The target is a bacterial JAB domain-containing protein.

Target sequence: MKLSKKIKDAIIKHRDACLPRECCGLIVGSMYVPCDNIASEGFELCPKSYVQAARQGAIRAVVHSHPDGDCMPSDMDRAQMRLHGVPWVIVGQNGDFGVYGAGGEND

Starting antibody Fv, with heavy (HC) and light (LC) chains each numbered sequentially: VH: EVQLVQSGAEVKKPGSSVKVSCKASGYTFTRGLIHWVRQAPGQGLEWIGEILPLFDAANYNQKFKDRATLTVDKSTSTAYMELSSLRSEDTAVYYCAREGFYDDGGSGMDIWGQGTLVTVSS VL: DIQMTQSPSSVSASVGDRVTITCKASQGVNNLLAWYQQKPGKSPKLLIYAAGNLASGVPSRFSDSGSGTDFTLTISSLQPEDFATYFCQQSNGDILTFGGGTKVEIK

Folding the sequences together gives this model.
């Protein structure tokens, strides 16, 4: 899975708007759809926000940010990636992107 | 072939519960919404709620929020709708339907289950 | 809740006639409107999604028009197989709602 500049820019814009908290969202069709993070630390999906984003088409990937770290997945992230079987995108502090998930790529 | 296959018809007494299953095949179950919609005899369509199997995340019509429970079993690609405290006005055909997989941004339920008649009578 | 008012409740028409069905939302739905056909004893069938997009396998005699709150389904030349009930449905609100339905009867 390759990320377009349009999608990368939208993710970075959302990350910056959510600081100091993690951002989260979905890649749906050819768009990034921002979702609500309801956690004070880390991220906790807002089920309503994710469900409403999924009304816009096929889910291509799950996205969240690491505002204080690199784009490497945590142990929790790796568990979620294995469970769901969908690509996962992490944007780090410096705007680097990691793409992980289905198909035997990086965990 | 993309399919949603529902469990068979049920007859229930008032005050009881029903759990309807909806088995999906032919597509990646976790990536799309499953909606639940009902239709009373001779009447229109009423949305009960939706569930995103990826995160087991549901959103409900406020009318049903206290009585309906939507769940999924990802290992069997099956969605469930449970409705409790049944009344005679809950007599209806219950449908599951998936949100279409639109690349260009869309909204509409493109595949429907065959329906499950639930009859509530004393 | 966004209420969907559909009219007429029924229409009798001859094969070859142009049939129009209107759907009015109580507030804007941002073209997140779908149309369904339902024949007796059958599940609904999607005709049009996201206002203006014809679903796969649906004949070109079906079309819709409108925006915001006012939408119209048109059958340009009614065929015998078009005898059915038609529903609109909006996806913009928190809760999805359907119109009351329009029964199309062949004279």
């Amino acid at each position: 899975m390759k990320l377009s500049k349009k999608i990368k820019d939208a993710i970075i814009k959302h990350r910056d708007a959510c600081l100091p908290r993690e951002c989260c969202g979905l890649i749906v069709g050819s768009m990034y759809v921002p979702c609500d993070n309801i956690a004070s630390e880390g991220f906790e999906l807002c089920p309503k926000s994710y469900v409403q984003a999924a009304r816009q088409g096929a889910i291509r990937a799950v996205v969240h940010s690491h505002p204080d770290g690199d784009c490497m997945p945590s142990d929790m992230d790796r568990a979620q990636m294995r469970l769901h079987g969908v690509p996962w995108v992490i944007v780090g502090q410096n705007g680097d992107f990691g793409v992980y998930g289905a198909g035997g790529e990086n965990d | 072939e993309v399919q949603l296959v529902q469990s068979g018809a049920e007859v229930k007494k008032p005050g009881s519960s029903v759990k309807v299953s909806c088995k999906a095949s032919g597509y990646t179950f976790t990536r799309g919404l499953i909606h639940w919609v009902r239709q009373a005899p001779g009447q229109g369509l009423e949305w009960i709620g939706e569930i995103l199997p990826l995160f087991d995340a549901a959103n409900y019509n406020q009318k049903f929020k206290d009585r309906a429970t939507l769940t999924v079993d990802k290992s069997t690609s099956t969605a469930y709708m449970e409705l409790s405290s049944l009344r005679s006005e809950d007599t209806a055909v219950y449908y599951c339907a998936r949100e279409g997989f639109y690349d260009d941004g869309g909204s509409g339920m493109d595949i429907w289950g065959q329906g499950t008649l639930v009859t509530v009578s004393s | 809740d966004i209420q969907m008012t559909q009219s007429p409740s029924s229409v009798s028409a001859s094969v070859g006639d142009r049939v129009t069905i209107t759907c009015k939302a109580s507030q804007g739905v941002n073209n997140l409107l779908a149309w369904y056909q339902q024949k007796p004893g059958k599940s609904p069938k999607l005709l049009i999604y996201a206002a203006g997009n014809l679903a796969s396998g649906v004949p070109s005699r079906f079309s819709d028009s409108g925006s915001g709150t006012d939408f119209t389904l048109t059958i340009s030349s009614l065929q015998p197989e078009d005898f059915a009930t038609y529903f609109c449905q909006q996806s913009n609100g928190d809760i999805l709602t359907f119109g009351g339905g329009t029964k199309v009867e062949i004279k």

None of these binders has been made or tested, so every structure and binding effect is a prediction.

## Candidate 1

By the model's reckoning, HC L52I with HC Y102K binds more weakly than the parent, here the starting design. HC Leu52 lies against target Tyr50, Ala54 and Ile59, whereas isoleucine meets Pro47 and Val51. The lysine settles on target Gly57. The pose shifts, and HC Arg31 loses its backbone hydrogen bond to target Ile59. Isoleucine's branch near the backbone may fit poorly, though either mutation could be responsible.

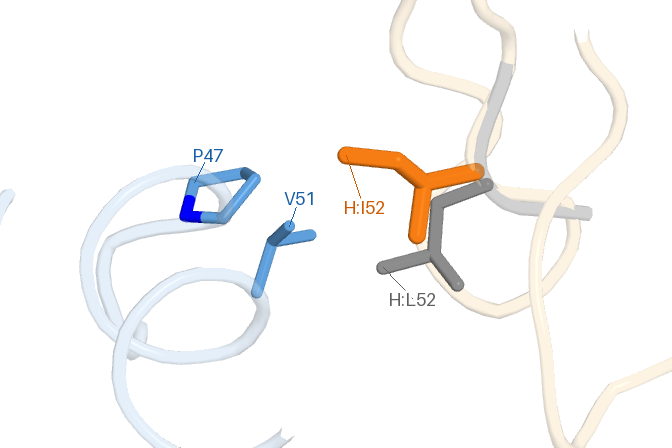
HC L52I beside target Pro47 and Val51, with the old binder overlaid on the new pose, the old side chain gray, the new orange and the target blue. In every panel, a dashed line is a polar contact in that particular model; the text goes by what most predictions agree on, which may be fewer bonds.

## Candidate 2

The predicted effect of HC A57L with HC Y102Q on affinity is beneficial. Alanine reaches only target Pro47, while leucine also covers Leu45 and Tyr50. The glutamine, like the tyrosine, only grazes the target, and HC Asp103 loses its salt bridge to target Arg60, so added hydrophobic burial is the likelier explanation. Both mutations carry forward.

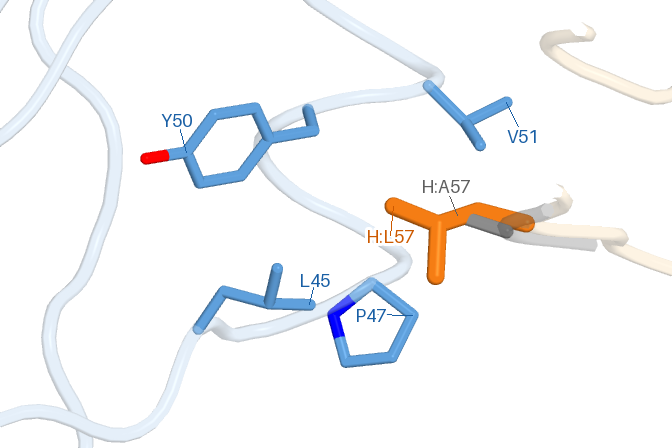
HC A57L with target Leu45, Pro47, Tyr50 and Val51.

## Candidate 3

After HC R31Y and HC F101W, the binder is expected to lose affinity relative to the parent. The tyrosine keeps the backbone bond to target Ile59 and adds contact with Val86. HC Phe101, however, rests on target Ala58, and tryptophan finds no stable partner, which may outweigh that addition.

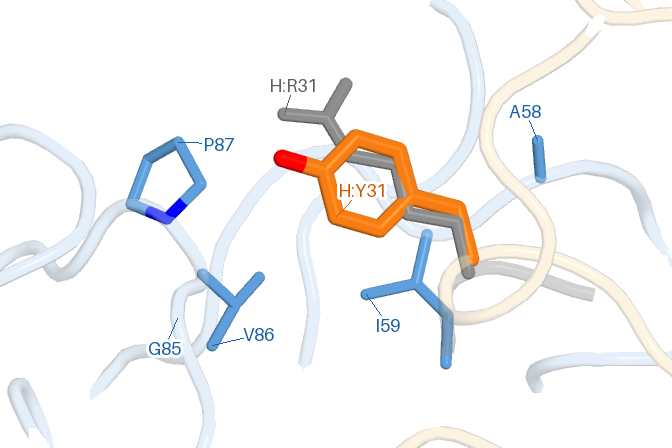
HC R31Y with target Ala58, Ile59, Gly85, Val86 and Pro87.

## Candidate 4

The model makes HC F55V with HC N59D a far weaker binder than the parent. HC Phe55 nestles among target Tyr50, Val62 and His84, while HC Asn59 skims target Val51 and Arg55. The variant cannot be placed reliably, so we can only infer that valine is too short to replace the ring.

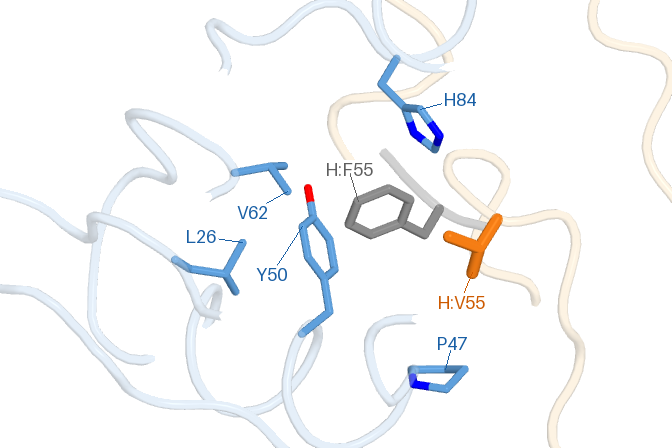
HC F55V with target Leu26, Pro47, Tyr50, Val62 and His84.

## Candidate 5

The computed effect of HC D103N with LC D94Y is strongly detrimental. LC Asp94 forms a salt bridge with target Lys48 and a hydrogen bond with Gln52. Tyrosine gives up both, although it leans on Lys48 and keeps its backbone bond to target Arg55. HC residue 103 loses only a glancing contact with target Gly29, so the LC mutation probably costs more.

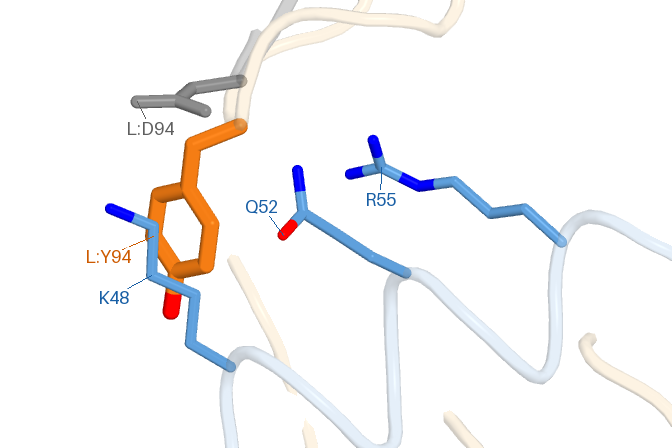
LC D94Y with target Lys48, Gln52 and Arg55.

## Candidate 6

With HC L52I and HC G100I, predicted affinity falls far below the parent's. HC Ile52 trades target Ala54 and Ile59 for Pro47 and Val51, and HC Ile100 makes no lasting contact. The pose shifts, breaking the HC Arg31 backbone bond and taking HC Leu33 off target Ala54 and Arg55. Both L52I variants move, suggesting that leucine helps set the register.

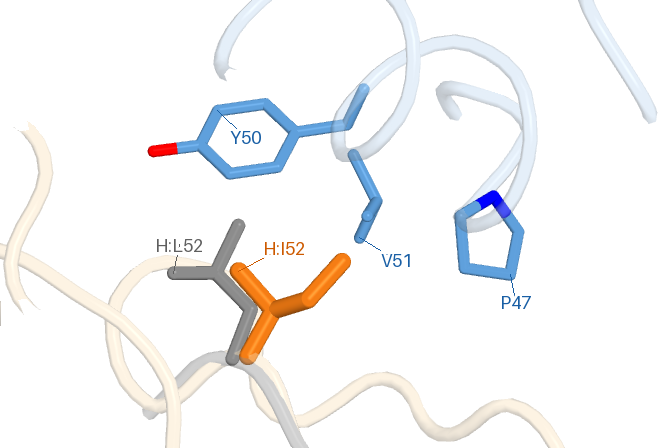
HC L52I with target Pro47, Tyr50 and Val51, the old binder overlaid on the new pose.

## Candidate 7

As modelled, HC D103T with LC L96R binds much more weakly than the parent. LC Leu96 sits against target Arg55, whereas HC Asp103 is peripheral. Replacing that leucine with a positive charge plausibly repels Arg55, but there is no dependable structure to check.

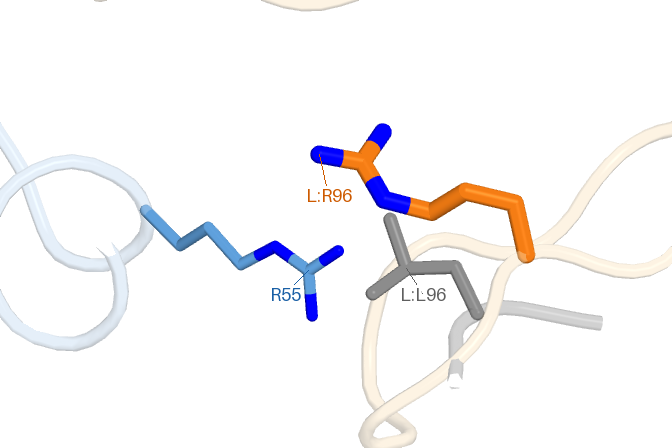
LC L96R with target Arg55.

## Candidate 8

The expected effect of HC T30E with HC F55L on affinity is detrimental. Leucine retains target Tyr50 and His84 but misses Val62, suggesting an underfilled pocket. Glutamate loses the threonine's faint contact with target His84 and Val86, although HC Arg31 now reaches the latter.

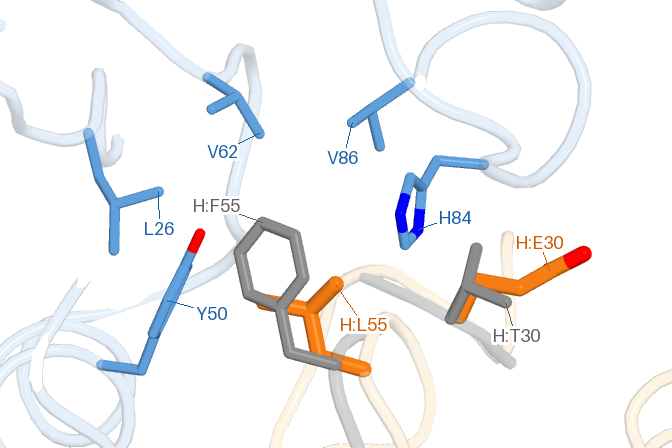
HC F55L and HC T30E with target Leu26, Tyr50, Val62, His84 and Val86.

## Candidate 9

After HC E99T and HC F101P, the binder is predicted to gain affinity over the parent. Threonine lies against target Arg55 as glutamate does, and proline only brushes target Gly57 and Ala58, so the contacts do not explain the gain. Proline may stiffen CDR-H3, or threonine may avoid the cost of burying a charge. This becomes the parent.

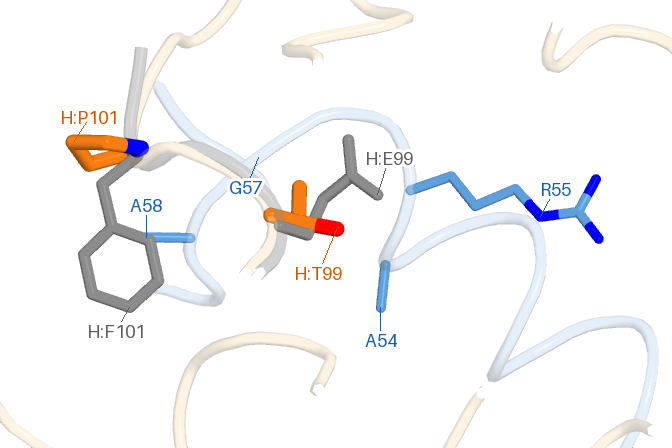
HC E99T and HC F101P with target Ala54, Arg55, Gly57 and Ala58.

## Candidate 10

The model rates HC F55H with HC S107Y far weaker than the parent. Histidine hydrogen-bonds to target Tyr50 and His84 but loses the phenylalanine's contacts with Val62 and Trp88. Nearby, HC Leu54 loses its backbone bond to target His84, and HC Leu57 moves from target Leu45 to Val51. The new tyrosine adds packing against target Arg55 and Gln56. Apparently these additions cannot repay the disturbance around the hydrophobic pocket.

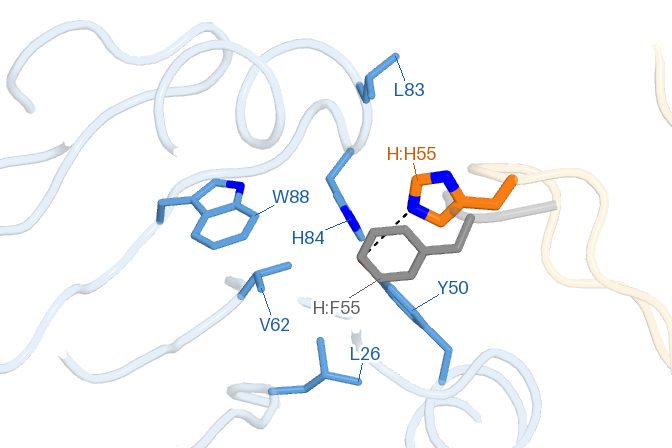
HC F55H with target Leu26, Tyr50, Val62, Leu83, His84 and Trp88.

## Candidate 11

The modelled effect of HC S107R with LC L32Y is beneficial. Arginine keeps the serine's backbone bond to target Arg55 and lies along Arg55 and Gln56, despite the like charge. LC Tyr32 hydrogen-bonds to target Gln56, where leucine has no steady partner. HC Gln102 also engages target Val28 and the Ser30 backbone. Either mutation could drive the gain, and both are kept.

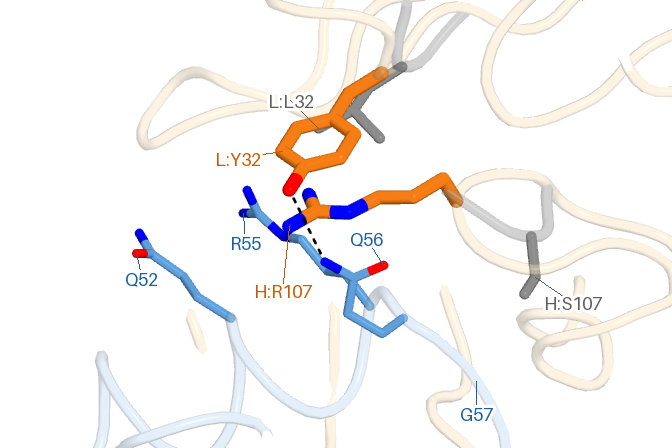
HC S107R and LC L32Y with target Gln52, Arg55, Gln56 and Gly57.

## Candidate 12

After HC L57F and the reversion HC R107S, predicted affinity drops below the parent's. Phenylalanine keeps target Leu45 and Pro47 and adds Tyr50, but serine scarcely reaches target Arg55 and Gln56. LC Tyr32 loses its hydrogen bond, and HC Gln102 leaves target Val28. The arginine may therefore help position its neighbours.

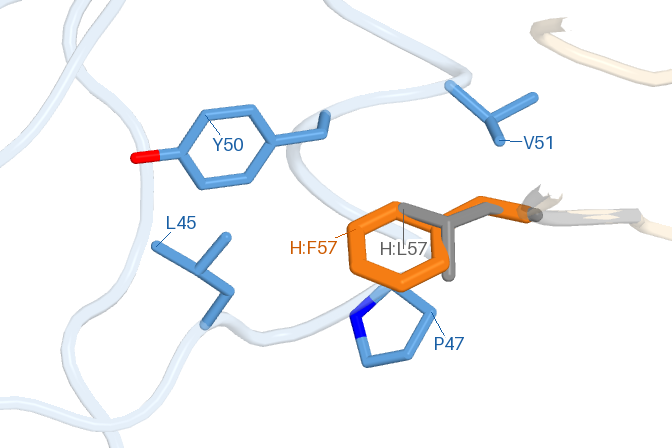
HC L57F with target Leu45, Pro47, Tyr50 and Val51.

## Candidate 13

By the model's estimate, HC L33M with HC F55Y binds far more weakly than the parent. No reliable pose emerges. Methionine may fit target Ala54 and Arg55 less neatly than leucine, or the tyrosine hydroxyl may crowd the phenylalanine's pocket.

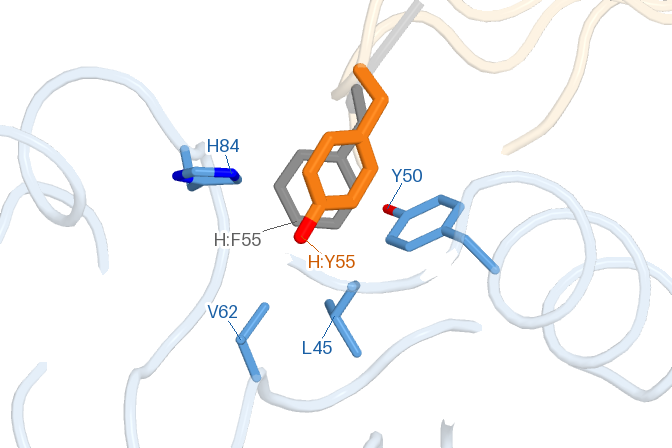
HC F55Y with target Leu45, Tyr50, Val62 and His84.

## Candidate 14

The predicted effect of HC L57Y with HC G106R is severely detrimental. In the parent, HC Leu57 covers target Leu45 and Pro47, and HC Gly106 skirts target Arg55 and Gln56. The variant's placement is uncertain, but a hydroxyl on that nonpolar patch, or bulk and charge replacing a flexible glycine, could be to blame.

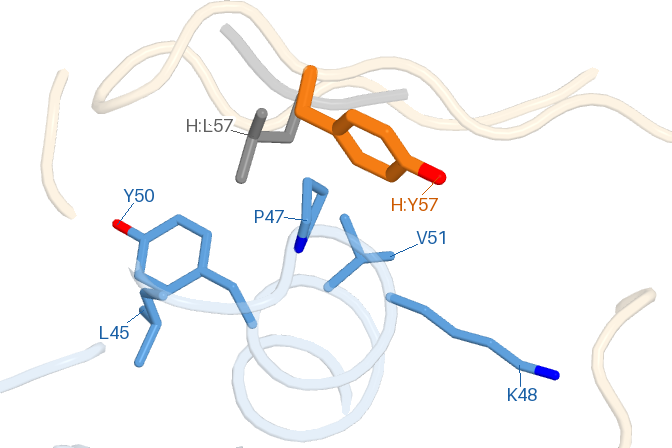
HC L57Y with target Leu45, Pro47, Lys48, Tyr50 and Val51.

## Candidate 15

With HC L33Y and HC R107Q, a large loss of affinity relative to the parent is expected. The antibody binds in a different pose. HC residue 33 leaves target Ala54 and Arg55 for Met31 and the backbone of target Tyr32, while HC residue 107 leaves target Arg55 and Gln56 for Val28 and Ala58. Perhaps the original arrangement cannot accommodate a ring at HC 33.

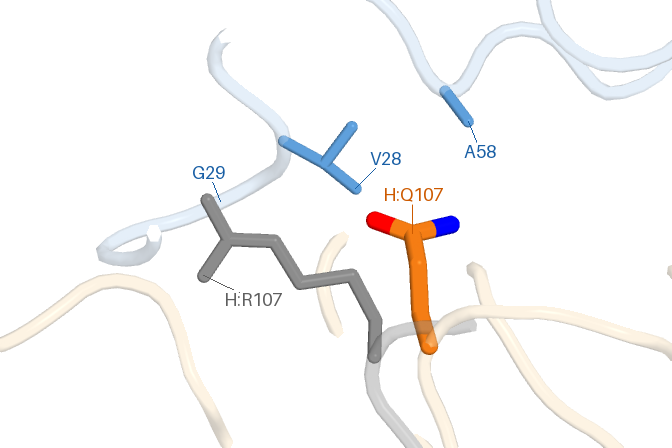
HC R107Q with target Val28, Gly29 and Ala58, the old binder overlaid on the new pose.

## Candidate 16

In the model, HC L33F with HC F55R is a much weaker binder than the parent. It has no trustworthy pose to inspect. Extra bulk against target Ala54 and Arg55, and a charge in the pocket by target Val62, are both plausible causes.

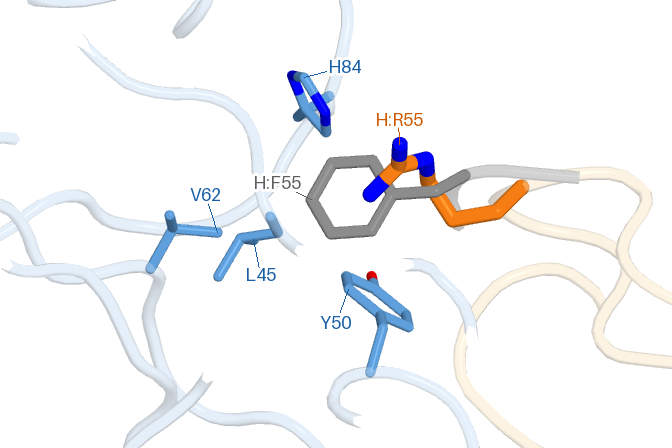
HC F55R with target Leu45, Tyr50, Val62 and His84.

## The final design

Candidate 11 is the best overall and is predicted to bind far better than the start, with a confidently modelled interface. It carries HC A57L, E99T, F101P, Y102Q and S107R, plus LC L32Y.

Final sequence: VH: EVQLVQSGAEVKKPGSSVKVSCKASGYTFTRGLIHWVRQAPGQGLEWIGEILPLFDLANYNQKFKDRATLTVDKSTSTAYMELSSLRSEDTAVYYCARTGPQDDGGRGMDIWGQGTLVTVSS VL: DIQMTQSPSSVSASVGDRVTITCKASQGVNNYLAWYQQKPGKSPKLLIYAAGNLASGVPSRFSDSGSGTDFTLTISSLQPEDFATYFCQQSNGDILTFGGGTKVEIK

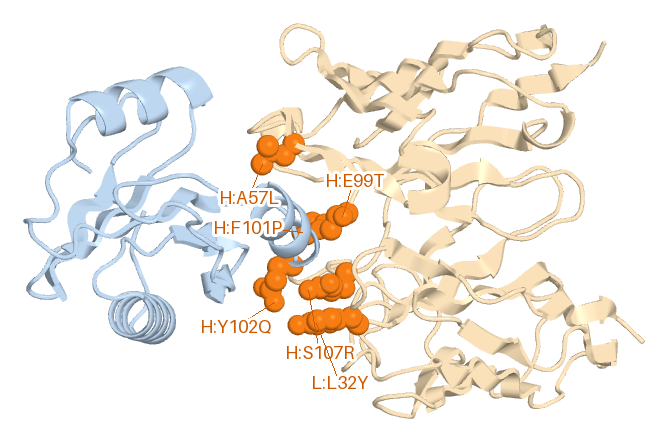
The final complex, with the target pale blue, the binder pale orange and side chains that differ from the start as orange spheres.

## What this target wants

The predictions favor a hydrophobic CDR-H2, with HC Leu52, Leu54, Phe55 and Leu57 covering the patch around target Pro47, Tyr50, Ile59, Val62 and His84. Alongside, HC Arg31 bonds backbone to backbone with target Ile59.

They also favor enclosing target Arg55 with a salt bridge from HC Glu50, packing from HC Leu33, HC Thr99 and LC Leu96, and backbone bonds from HC Arg107, LC Ser91, LC Gly93 and LC Asp94. That aspartate also pairs with target Lys48, while LC Tyr32 and HC Gln102 add hydrogen bonds to the target.

Because the mutations come in pairs, individual blame remains an inference. Still, the predictions argue against isoleucine at HC 52, larger residues at HC 33, replacing HC Phe55, removing the acid at LC 94 and putting a positive charge at LC 96.